Mutating a nanobody against a bacterial DUF6883 domain-containing protein

The surface that this nanobody covers on its target, a bacterial DUF6883 domain-containing protein, is made of helical segments and neighbouring loops. The helices present charged and polar side chains, while the loops offer backbone groups, small polar residues and a hydrophobic patch of proline and leucine. Every structure and every effect on binding described here is computed, not measured.

Target sequence: MRIRPDATISRDKLVKYLLVSRPWDDKSVFLSRAGYTLANPDDLEHAIRELAASVGASEDARNEYGVFWRVEGELVGPLARLAVELIWMRRQINERFPFVALKPRRVPKKPAKPGDSHVA

Starting nanobody: QVQLQESGGGSVQPGGSLTLSCAASGYTSSIFAYGWFRQAPGKENEGVAAIFTNDGSTTYADSVKGRFTISRDNAKDTVYLRMNSLKPEDTAIYYCASRGTTSVRPVRFEYWGQGTQVTVSS

Residues are numbered sequentially along each chain, not by an antibody convention. All three of the nanobody's complementarity-determining regions (CDRs) touch the target, as does its framework. Each variant is made from, and compared with, the best design so far, called the baseline.

The first variant, Phe32Tyr/Asn54Thr, alters CDR1 and CDR2, and predicted affinity falls. In the baseline, Phe32 rests against target Asn40, while Asn54 touches target Ala39 and hydrogen-bonds to its backbone. The variant cannot be placed reliably on the target, so its contacts are unknown. Either the added ring hydroxyl or the shorter reach of threonine could be responsible.

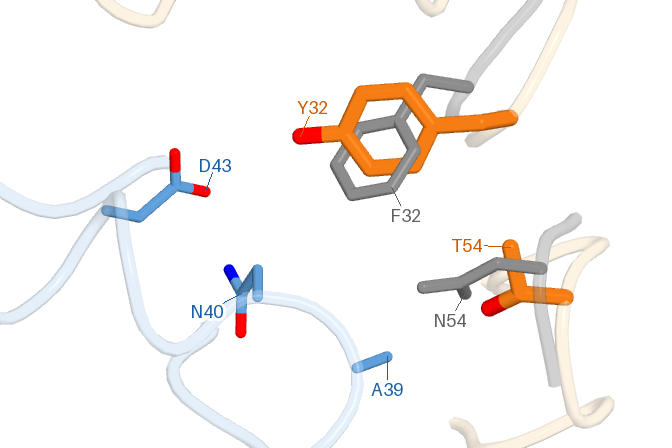
Phe32Tyr/Asn54Thr near target Ala39, Asn40 and Asp43, with old side chains in gray, new ones in orange and target residues in blue. These views use one predicted model apiece and draw its polar contacts as dashes; the description keeps to bonds found in a majority of the models.

Phe32Ser, made alone, is expected to reduce affinity. No dependable model of the complex emerges, but serine is probably too small to replace the broad surface that the ring lays against target Asn40. The starting design remains the baseline.

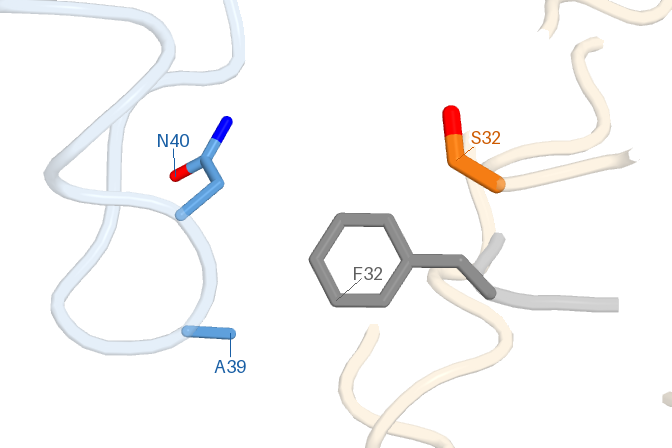
Phe32Ser beside target Ala39 and Asn40.

With Val107Gly/Phe109Met in CDR3, predicted affinity rises. Val107 lies against target Gly77 and Pro78, whereas Gly107 makes a backbone hydrogen bond to target Asp43. Phe109 only grazes target Pro78, and Met109 has no persistent contact. Elsewhere, Phe37 of the nanobody framework now meets target Leu79. The small size and flexibility of glycine may let the loop settle differently, although the effects of the two mutations cannot be separated. Both enter the baseline.

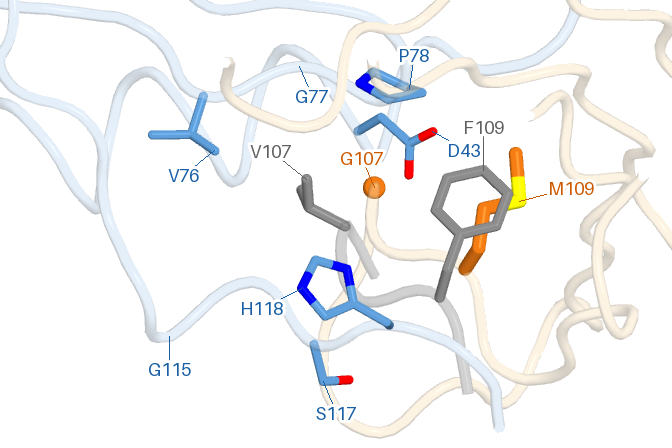
Val107Gly/Phe109Met with nearby target residues, including Asp43, Gly77 and Pro78.

Arg99Met, also in CDR3, makes predicted binding much weaker. Arg99 forms a salt bridge with Asp43 on a target helix. Methionine is long and flexible but uncharged, so loss of the ion pair is the likely cause, though the variant's position on the target is uncertain.

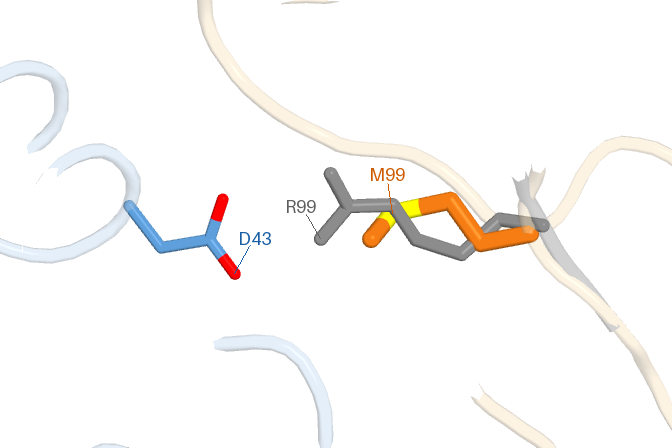
Arg99Met near target Asp43, with the variant superimposed on the baseline pose.

The CDR3 mutation Pro106Tyr is expected to enhance affinity. In the current baseline, proline touches target His46; tyrosine keeps that contact and also reaches target Asp42. These residues lie about one helical turn apart, and a large, flat ring seems well suited to spanning them. Tyr106 is carried forward.

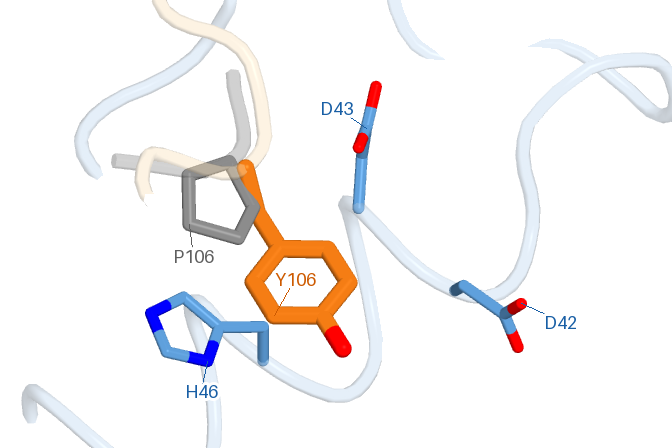
Pro106Tyr beside target Asp42, Asp43 and His46.

When Arg108Thr is introduced in the same loop, predicted affinity decreases sharply. Neither arginine nor threonine keeps a steady hold on any target residue, so direct contacts do not explain the result.

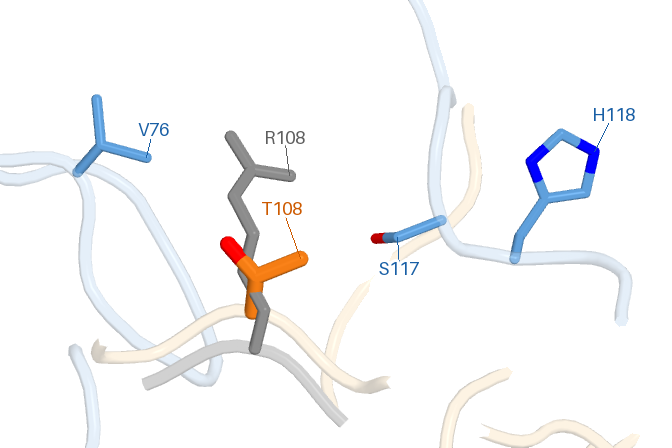
Arg108Thr with target Val76, Ser117 and His118.

Ala50Asp, in CDR2, brings a large fall in predicted affinity. The alanine methyl group sits against target Leu79, a good match of nonpolar surfaces. The variant has no well-defined binding position, plausibly because a larger, charged side chain would have to shed water beside a leucine that offers no polar partner.

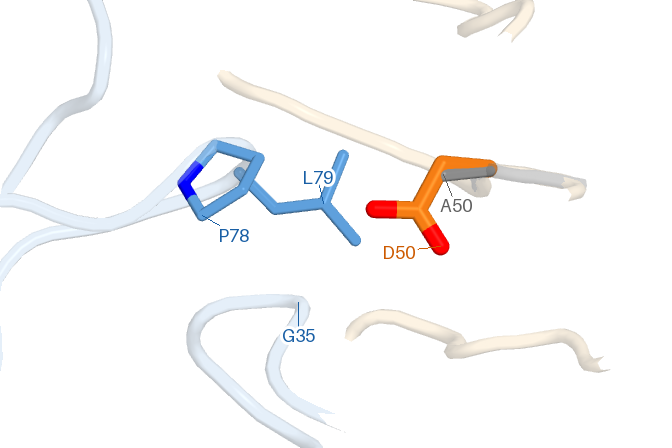
Ala50Asp superimposed on the baseline pose, with target Gly35, Pro78 and Leu79.

For Phe32His in CDR1, predicted binding is far weaker. The baseline contact with target Asn40 cannot be followed in the variant, whose placement is unreliable. Histidine is aromatic, but it is smaller and more polar than phenylalanine. Taken with the serine variant, this suggests that the position benefits from a large hydrophobic ring.

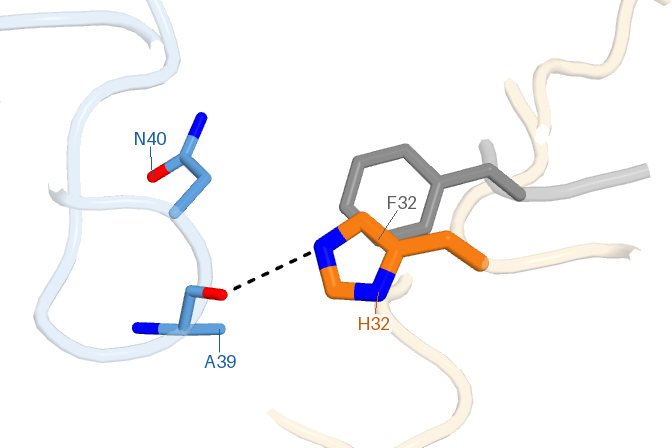
Phe32His beside target Ala39 and Asn40.

Arg108Asn places an amide in CDR3 and is expected to reduce affinity greatly. Like the arginine it replaces, asparagine has no lasting contact with the target, and the contacts again leave the loss unexplained.

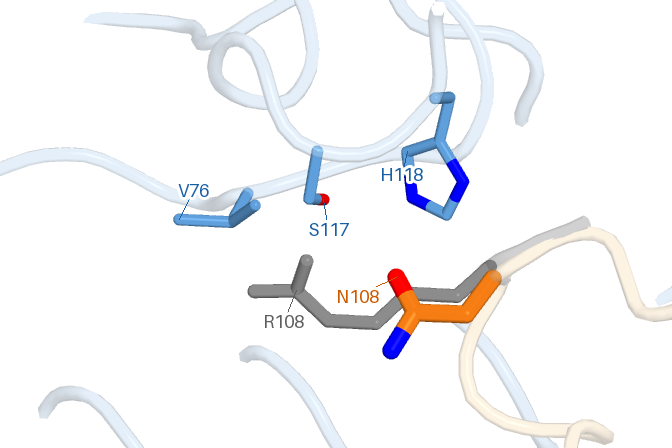
Arg108Asn with target Val76, Ser117 and His118.

Thr59Asn/Arg99Ala changes CDR2 and CDR3 together, and predicted affinity falls steeply. In the baseline, Thr59 hydrogen-bonds to the backbone of target Ser32 and touches target Gly35, while Arg99 pairs with target Asp43. The new complex is too uncertain to interpret, but alanine cannot make a salt bridge. Given the result for Arg99Met, that loss could be enough, so Thr59Asn cannot be judged separately.

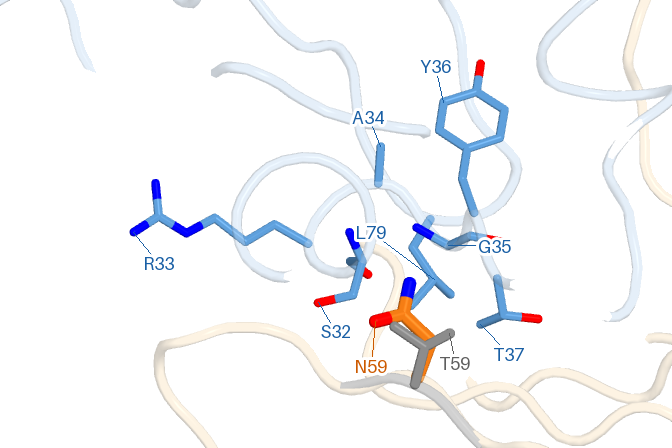
Thr59Asn superimposed on the baseline pose, near target residues including Ser32, Gly35 and Leu79.

With Arg108Tyr, predicted binding is much weaker. Arg108 has no stable partner on the target to lose, yet the tyrosine variant cannot be positioned with confidence. An aromatic ring thus fares poorly here, as the smaller polar side chains do. Arginine may support the shape of CDR3 or contribute through its charge, but the contacts establish neither idea.

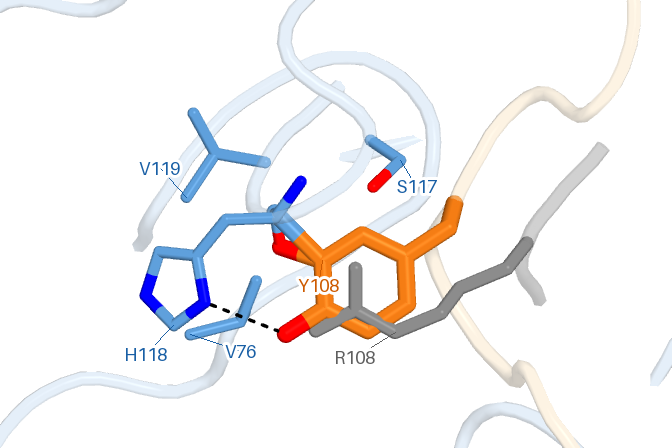
Arg108Tyr with target Val76, Ser117, His118 and Val119.

Phe52Tyr adds a hydroxyl group in CDR2, and predicted affinity increases. Phenylalanine lies against target Ala39 and Asn40. Tyrosine preserves this packing, extends it to target Thr37, and hydrogen-bonds to target Asn40 and the backbone of target Gly35. Nanobody Ser57 also gains packing against Thr37. The benefit probably comes from engaging the polar groups of this target loop without giving up the ring. Tyr52 joins Tyr106, Gly107 and Met109 in the baseline.

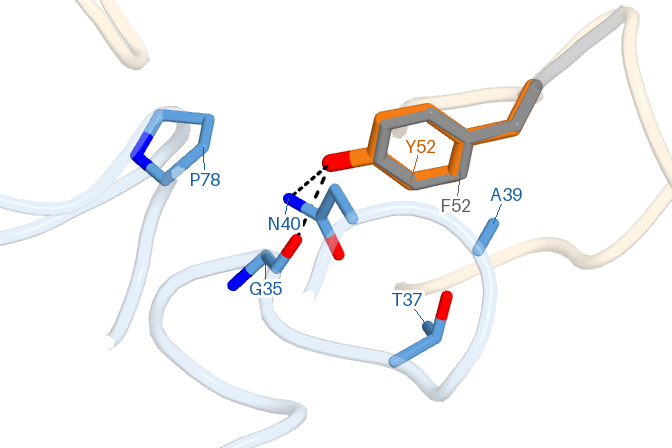
Phe52Tyr among target Gly35, Thr37, Ala39, Asn40 and Pro78.

Gly107Phe, in CDR3, is expected to reduce affinity. The backbone hydrogen bond to target Asp43 survives, and phenylalanine adds packing against target Asp43, Val76, Gly77 and Pro78. The contacts alone therefore do not account for the decrease. The ring may crowd the interface or restrict the loop, a reminder that touching more of the target need not improve a design.

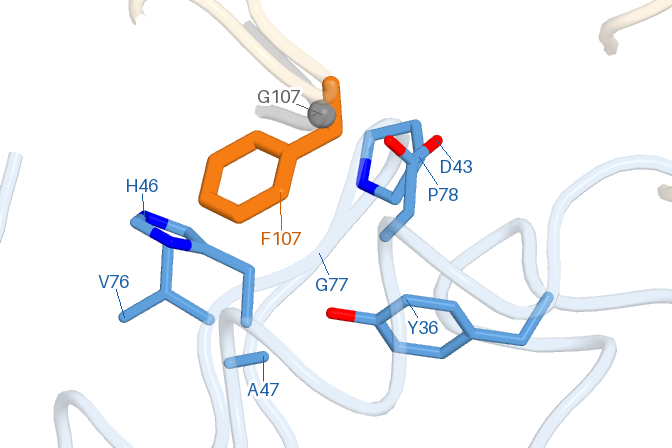
Gly107Phe with surrounding target residues, including Asp43, Val76, Gly77 and Pro78.

Arg99Asp reverses a charge in CDR3, and predicted affinity decreases greatly. No trustworthy arrangement of the complex is obtained. In the baseline orientation, a carboxylate would replace the positive partner of target Asp43 and might repel it. Every replacement tried at position 99 removes the positive charge, which is the simplest common explanation for the large losses.

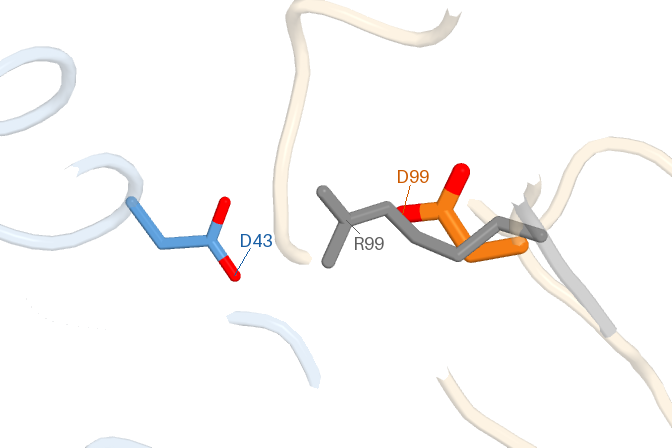
Arg99Asp near target Asp43, overlaid on the baseline pose.

Tyr52Leu, in CDR2, gives far weaker predicted binding. Leucine has no hydroxyl for the hydrogen bonds to target Gly35 and Asn40, and its branched shape may fit poorly where the flat ring meets target Thr37 and Ala39. Its actual contacts are unclear because the binding mode is unresolved.

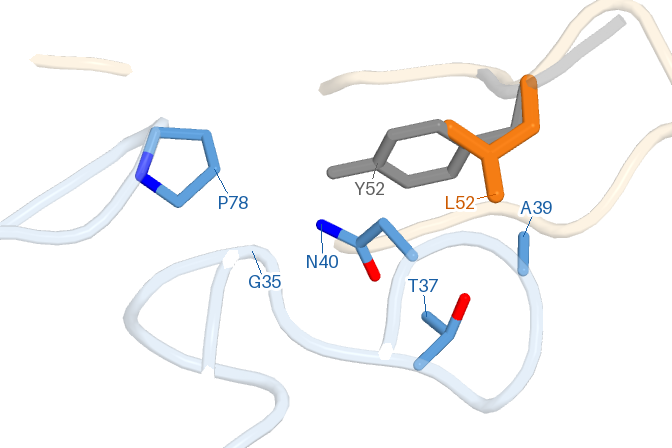
Tyr52Leu overlaid on the baseline pose, with target Gly35, Thr37, Ala39, Asn40 and Pro78.

With Tyr52Asn, predicted affinity falls sharply. This variant also lacks a reliable placement. Asparagine can form hydrogen bonds, but it is probably too short to reproduce those of tyrosine and offers much less packing surface. Together, the variants at this position suggest that the ring supplies the fit and the hydroxyl improves on it.

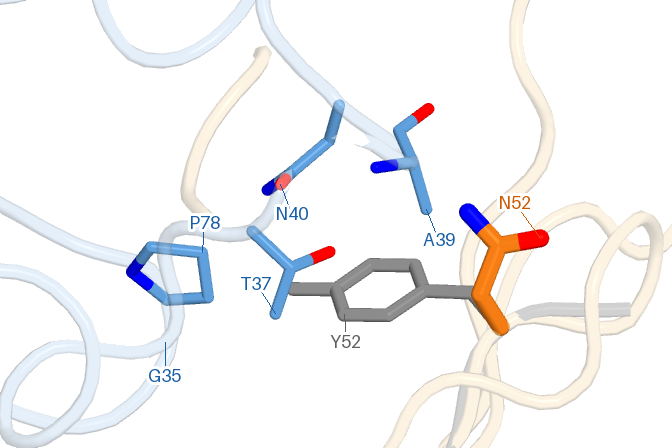
Tyr52Asn overlaid on the baseline pose, with target Gly35, Thr37, Ala39, Asn40 and Pro78.

The best design overall is Phe52Tyr/Pro106Tyr/Val107Gly/Phe109Met. Its predicted binding is much stronger than that of the starting nanobody, and its interface is modelled with confidence.

Final sequence: QVQLQESGGGSVQPGGSLTLSCAASGYTSSIFAYGWFRQAPGKENEGVAAIYTNDGSTTYADSVKGRFTISRDNAKDTVYLRMNSLKPEDTAIYYCASRGTTSVRYGRMEYWGQGTQVTVSS

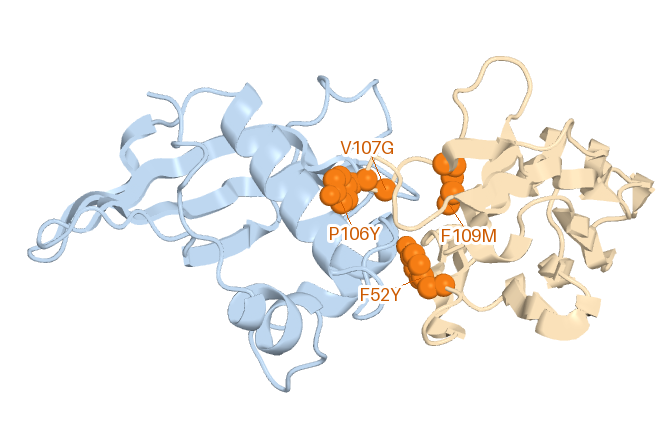
The final complex, with the target in pale blue, the nanobody in pale orange and the side chains that differ from the start as orange spheres.

Along the target loop from Gly35 to Asn40, the predictions favor aromatic packing combined with hydrogen bonds. Nanobody Tyr52 provides both and Phe32 adds a hydrophobic ring, supported by Asn54, Asp55, Ser57 and Thr59. At the target helix bearing Asp42, Asp43 and His46, they favor a positively charged arginine at nanobody position 99, tyrosine at 106, and glycine over a bulky ring at 107.

Target Leu79 is met by the nonpolar nanobody residues Phe37 and Ala50, and its backbone hydrogen-bonds to that of nanobody Gly47. Nanobody Asp62 forms a salt bridge with target Arg33. The framework contacts, from positions 37, 47 and 62, appear in the model but are untested by mutation.

The predictions argue against removing the charge at nanobody position 99, placing aspartate at 50, giving up the ring at 52, or using a smaller, more polar residue at 32. They also strongly favor keeping nanobody Arg108, even though it makes no steady contact with the target.